Q: What chemical problem does this site pose for a binder?

A: The target, an anti-sigma factor antagonist from Pseudonocardiaceae, presents a mostly helical surface that mixes hydrophobic, polar and charged side chains. Covering such a surface displaces water, and a binder has to make up for the interactions that water provides.

Q: Here is the target: MELVITADRSDDAVIVRAKGEVDLGTVAQLTSALDAACDEASPPLAVVADLGGVTFLASSGLSALVRAHERCEDAGTPLRVIVGNRAVLRGFEVTGLDKLLDIREGE

And here is the starting nanobody: QVQLVESGGGLVQPGGSLRLSCAASGFSVRLSDMTWVRQAPGKGPEWIADISATGDIDRDDSTKGRFTISRDNAKNTLYLQMTSLKPEDTALYYCTAIPIYDRLLGSDPEYRGPGTQVTVSS

How are its variants judged?

A: All structures and outcomes come from computational predictions of the interface, with nothing measured. Each variant is compared with the parent sequence, meaning the best design so far. Residues are numbered sequentially along each chain, without an antibody numbering scheme.

Q: Is the L105D variant, in CDR3, a stronger binder?

A: Yes, it is predicted to be far stronger, and it becomes the parent sequence. The starting nanobody has no reliable placement, whereas Asp105 hydrogen-bonds to target Ser63 and forms a salt bridge with target Arg67. A carboxylate probably suits these polar neighbours as leucine cannot.

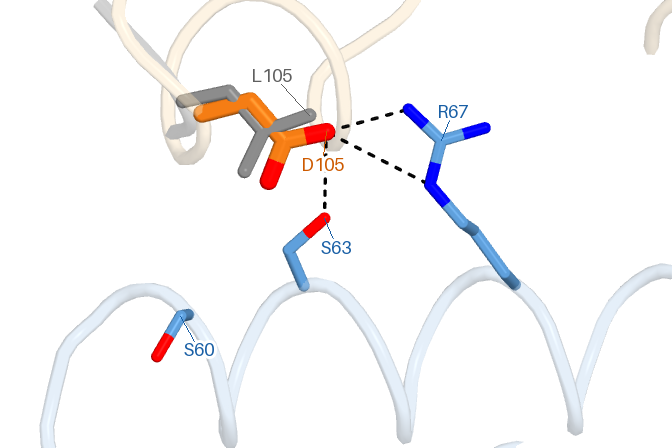
L105D beside target Ser60, Ser63 and Arg67, with the old side chain gray, the new one orange and target residues blue. Dashes in these pictures mark polar contacts in a single prediction; the discussion ignores those that don't recur across predictions.

Q: Might T54L, in CDR2, be expected to bind more poorly?

A: Yes, much poorer binding is expected. Thr54 rests against target Leu100, and with leucine the complex becomes uncertain. The larger side chain may not fit there.

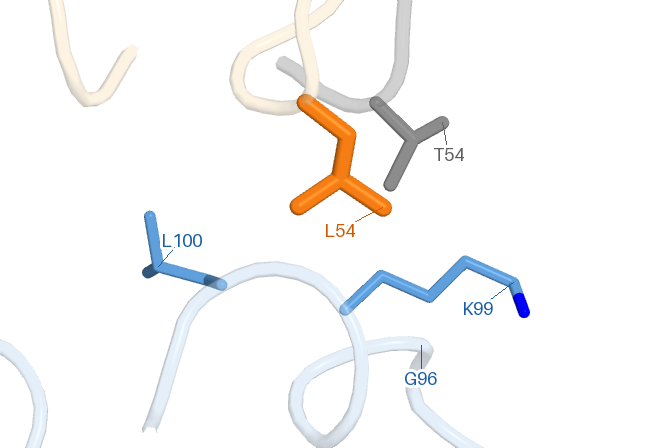
T54L with target Gly96, Lys99 and Leu100.

Q: How would you characterise the effect of I100L in CDR3?

A: Very unfavourable: predicted binding suffers. The binder's Ile100 lies against target Val66, but its isomer gives no dependable pose. Both are hydrophobic, so the position of the branch seems to matter.

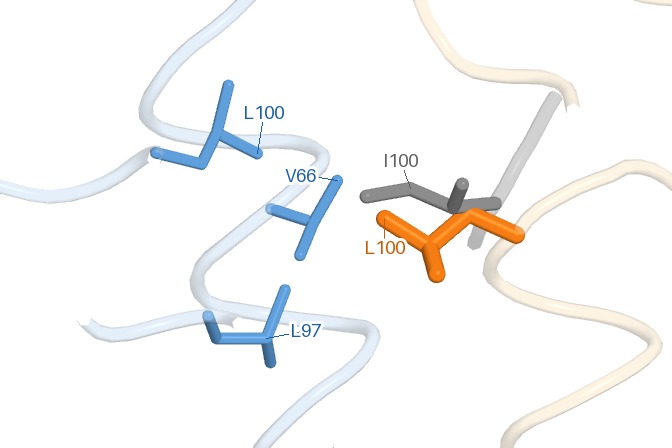
Binder mutation I100L with target Val66, Leu97 and Leu100.

Q: Is binding lower or higher after L104S in CDR3?

A: Far lower, by prediction. Leu104 nestles against target Leu62 and Ser63 while its backbone hydrogen-bonds to Ser59. Serine leaves the docking unresolved, probably because it is too small and polar to replace that packing.

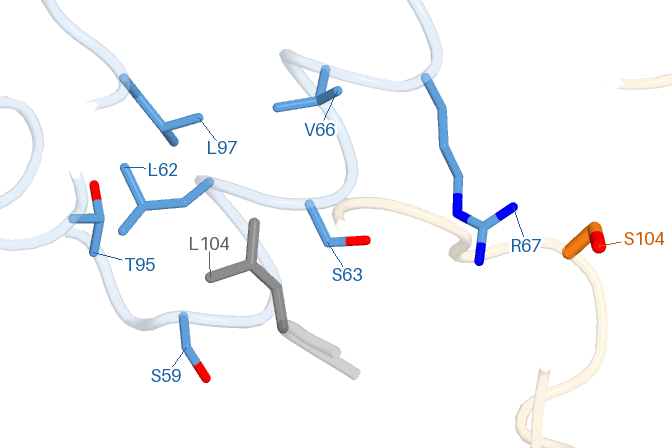
L104S laid onto the parent's pose, with target Ser59, Leu62, Ser63 and their neighbours.

Q: Does D105S make a stronger binder?

A: No, a much weaker one is predicted. Asp105 engages target Ser63 and Arg67, and serine yields no convincing complex. Since leucine also fares badly here, the negative charge is the likely requirement.

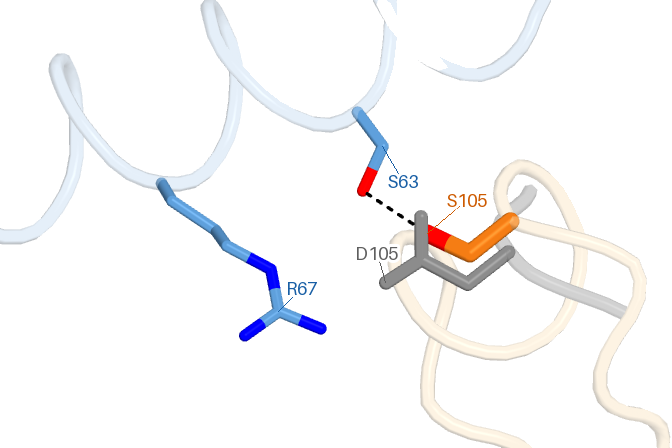
D105S with target Ser63 and Arg67.

Q: Might S28K, in CDR1, weaken binding?

A: No, better binding is expected, and the mutation is carried forward. Ser28 touches target Glu70 and hydrogen-bonds to it through both backbone and side chain. Lys28 keeps the packing and reaches target Asp74 for a salt bridge, which may account for the gain in this background.

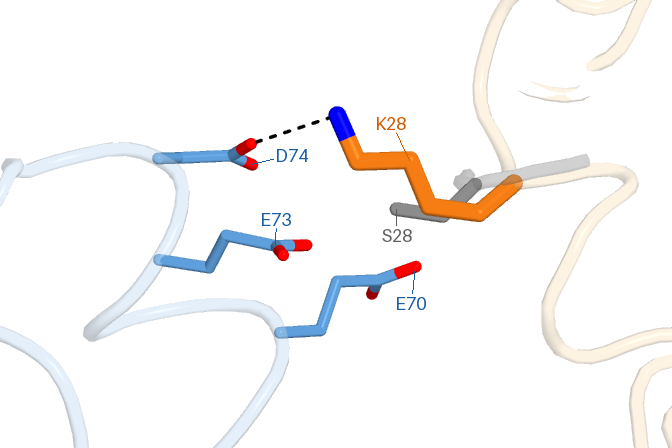
S28K with target Glu70, Glu73 and Asp74.

Q: What is the effect of L31S, also in CDR1?

A: Modelled binding suffers badly. Leu31 sits against target His69 and Glu70, and with serine the nanobody cannot be placed reliably. Even polar residues offer carbon surfaces to pack against, and serine is probably too short to cover them.

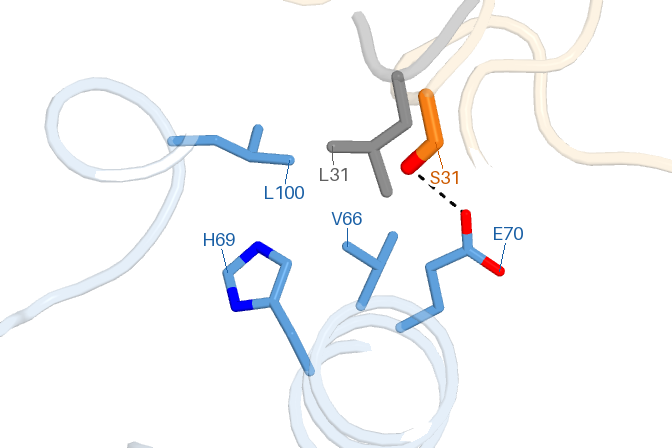
L31S with target Val66, His69, Glu70 and Leu100.

Q: Is binding lower or higher after P109K in CDR3?

A: Predicted binding is higher, so Lys109 joins the parent sequence. Neither residue makes a consistent target contact, and the binder's Asp105 loses its hydrogen bond to target Ser63. The contacts do not explain this gain.

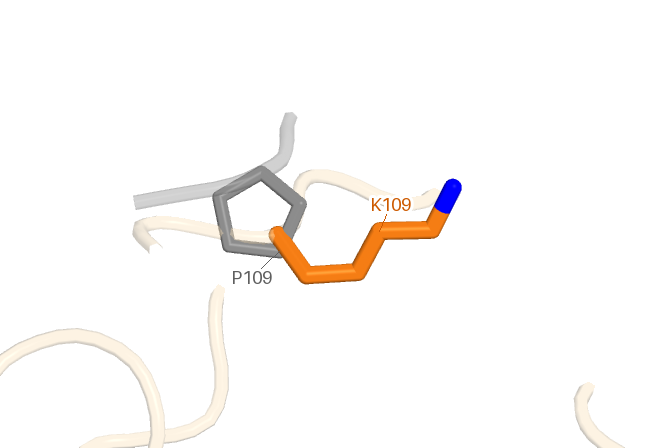
P109K, with no target residue close enough to be drawn.

Q: Is the Y101T variant, in CDR3, a stronger binder?

A: No, it is computed to be far weaker. Tyr101 spans target Ser63, Val66, Arg67 and Glu70, hydrogen-bonding to Glu70 and, through its backbone, to Ser63. Threonine reaches only Val66 and Arg67.

Although the binder's Asp105 regains its bond to Ser63, its Lys28 loses a backbone bond to Glu70 seen in this parent, and its Leu31 and Ile100 part from target His69 and Val66 respectively. The ring may therefore help seat both loops.

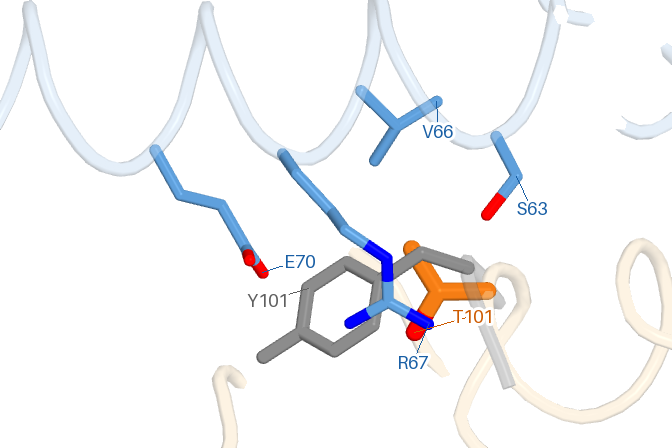
Y101T with target Ser63, Val66, Arg67 and Glu70.

Q: Might K28N be expected to bind more poorly?

A: Yes, far poorer binding is expected. Asn28 makes a hydrogen bond to target Glu70, but lacks lysine's packing and backbone bond there, as well as the salt bridge to Asp74. The amide's bond appears to be poor compensation.

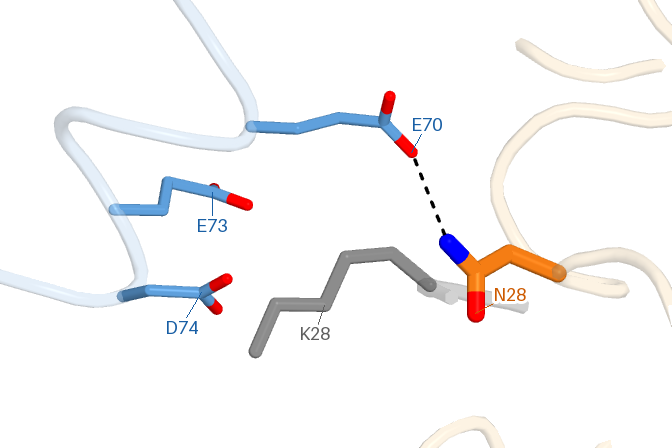
K28N with target Glu70, Glu73 and Asp74.

Q: Characterise the effect of D102K in CDR3.

A: It is strongly unfavourable in the prediction. Asp102 forms a salt bridge with target Arg67, while lysine finds no lasting partner and may be repelled. The binder's Leu104 gains contact with target Thr95, but its Leu31, Thr54 and Tyr101 lose their packing against His69, Gly96 and Ser63 respectively.

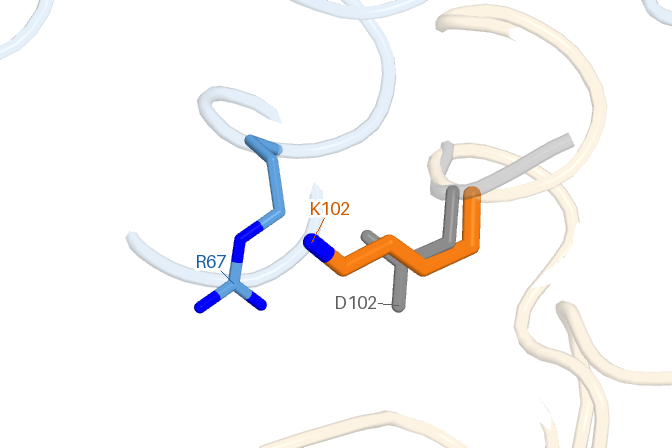
D102K with target Arg67.

Q: And is binding lower or higher after D102R?

A: Lower, though the predicted drop is less severe. The bridge to target Arg67 again disappears, and binder Leu104 again meets Thr95. The binder's Leu31, Thr54 and Ile100 come away from target His69, Gly96 and Val66 respectively. Both basic variants suggest that this position needs an acid.

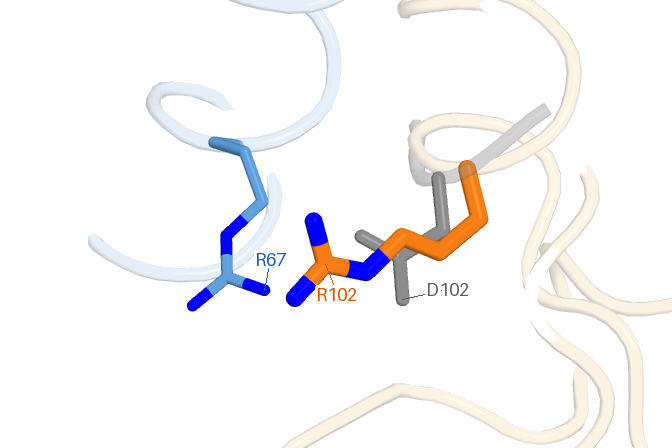
D102R with target Arg67.

Q: Is the K28S variant a stronger binder?

A: No, it is predicted to bind about as well, and Lys28 stays. Serine gives up the bridge to target Asp74, but keeps the packing and backbone bond to Glu70 and adds a side-chain bond. With Lys109 present, lysine's earlier advantage is no longer evident. Packing against Glu70, which serine and lysine share and asparagine lacks, may matter more than charge.

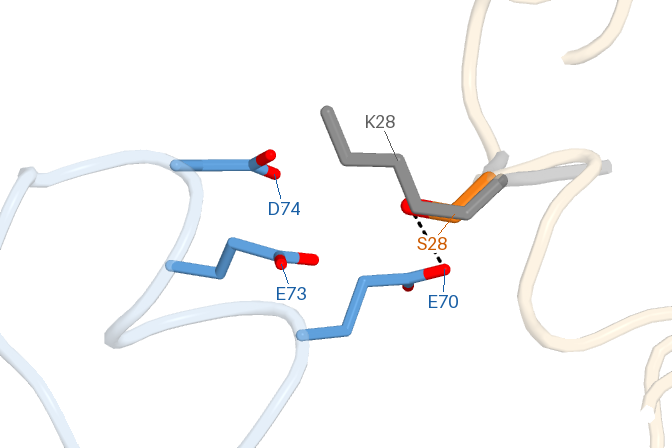
K28S with target Glu70, Glu73 and Asp74.

Q: Should T54S be expected to weaken binding?

A: Yes, a large loss is predicted. Thr54 lies against target Gly96 and Leu100, whereas serine contacts Lys99 instead. The binder's Asp56 gains a salt bridge to that lysine, but its Lys28 loses the backbone bond to target Glu70 and its Ile100 leaves Val66. Given the leucine result, threonine's compact, branched shape seems to be what fits.

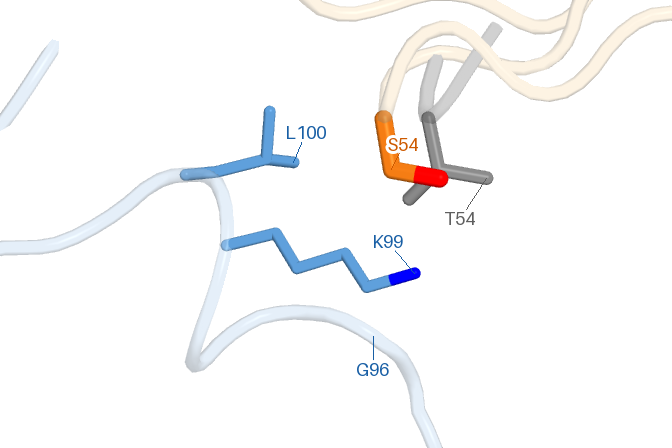
T54S with target Gly96, Lys99 and Leu100.

Q: What effect does Y101D have?

A: A very unfavourable one on modelled binding. Tyrosine's broad contact from target Ser63 to Glu70 gives way to an uncertain pose. Aspartate lacks the ring's surface and may also repel Glu70, so being near target Arg67 does not guarantee that an acid helps.

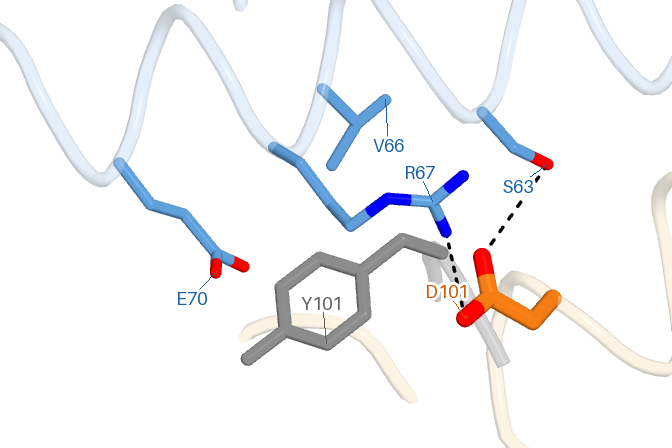
Y101D with target Ser63, Val66, Arg67 and Glu70.

Q: Does binding fall or rise with I100F?

A: It is predicted to fall sharply. Isoleucine contacts target Val66, while phenylalanine gives no trustworthy arrangement. Together with I100L, this suggests a need for a particular shape that extra hydrophobic bulk cannot meet.

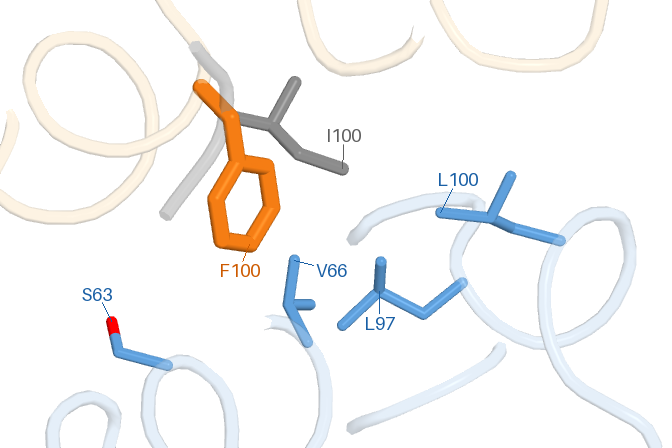
Binder mutation I100F with target Ser63, Val66, Leu97 and Leu100.

Q: Is the L31Q variant a stronger binder?

A: No, it is predicted to be much weaker. In this parent, Leu31 fits among target Val66, His69, Glu70 and Leu100. Glutamine only grazes Val66, His69 and Glu70, and the binder's Thr54 and Ile100 lose target Leu100 and Val66 respectively. As with serine, a polar side chain seems ill suited to this partly hydrophobic patch.

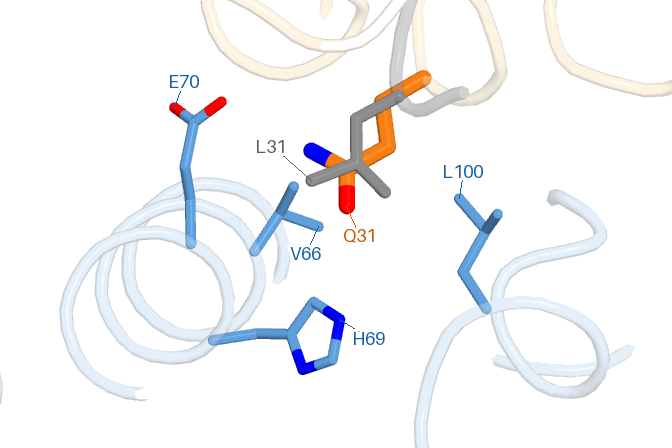
L31Q with target Val66, His69, Glu70 and Leu100.

Q: Which design ranks best overall?

A: The one carrying L105D, S28K and P109K, which has a confidently predicted interface and ranks far above the start. Its sequence is: QVQLVESGGGLVQPGGSLRLSCAASGFKVRLSDMTWVRQAPGKGPEWIADISATGDIDRDDSTKGRFTISRDNAKNTLYLQMTSLKPEDTALYYCTAIPIYDRLDGSDKEYRGPGTQVTVSS

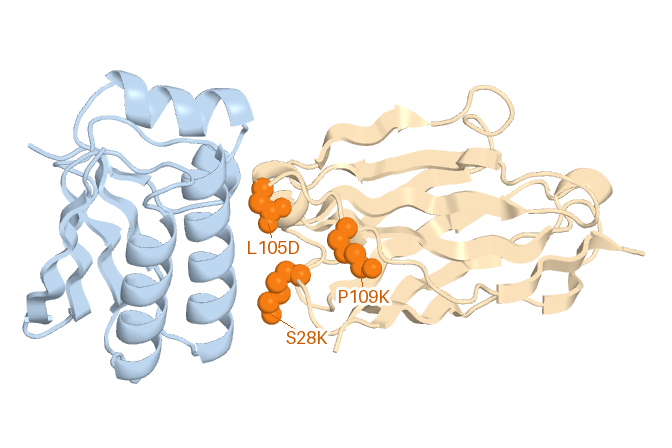
The final complex, with the target pale blue, the binder pale orange and side chains that differ from the start as orange spheres.

Q: So what does this target want from a binder?

A: The predictions favour aspartates at binder positions 102 and 105, both paired with target Arg67. Beside them, they favour closely fitted packing: the binder's Tyr101 along the helix, Ile100 against target Val66, Leu104 against Leu62 and Ser63, Leu31 in the patch around Val66 and His69, and Thr54 against Gly96 and Leu100.

Near target Glu70 and Asp74, binder position 28 accepts lysine or serine. The binder's Arg30 forms a salt bridge with target Glu73 and hydrogen-bonds to His69 and the Leu100 backbone, though no variant tests it. Lysine is preferred over proline at binder position 109, for no evident contact reason.

The predictions argue against a positive charge at binder position 102, losing the acid at 105, asparagine at 28, and polar replacements for Leu31 or Leu104. They also disfavour removing the ring at 101 or reshaping the binder's Thr54 or Ile100, where even conservative mutations are costly.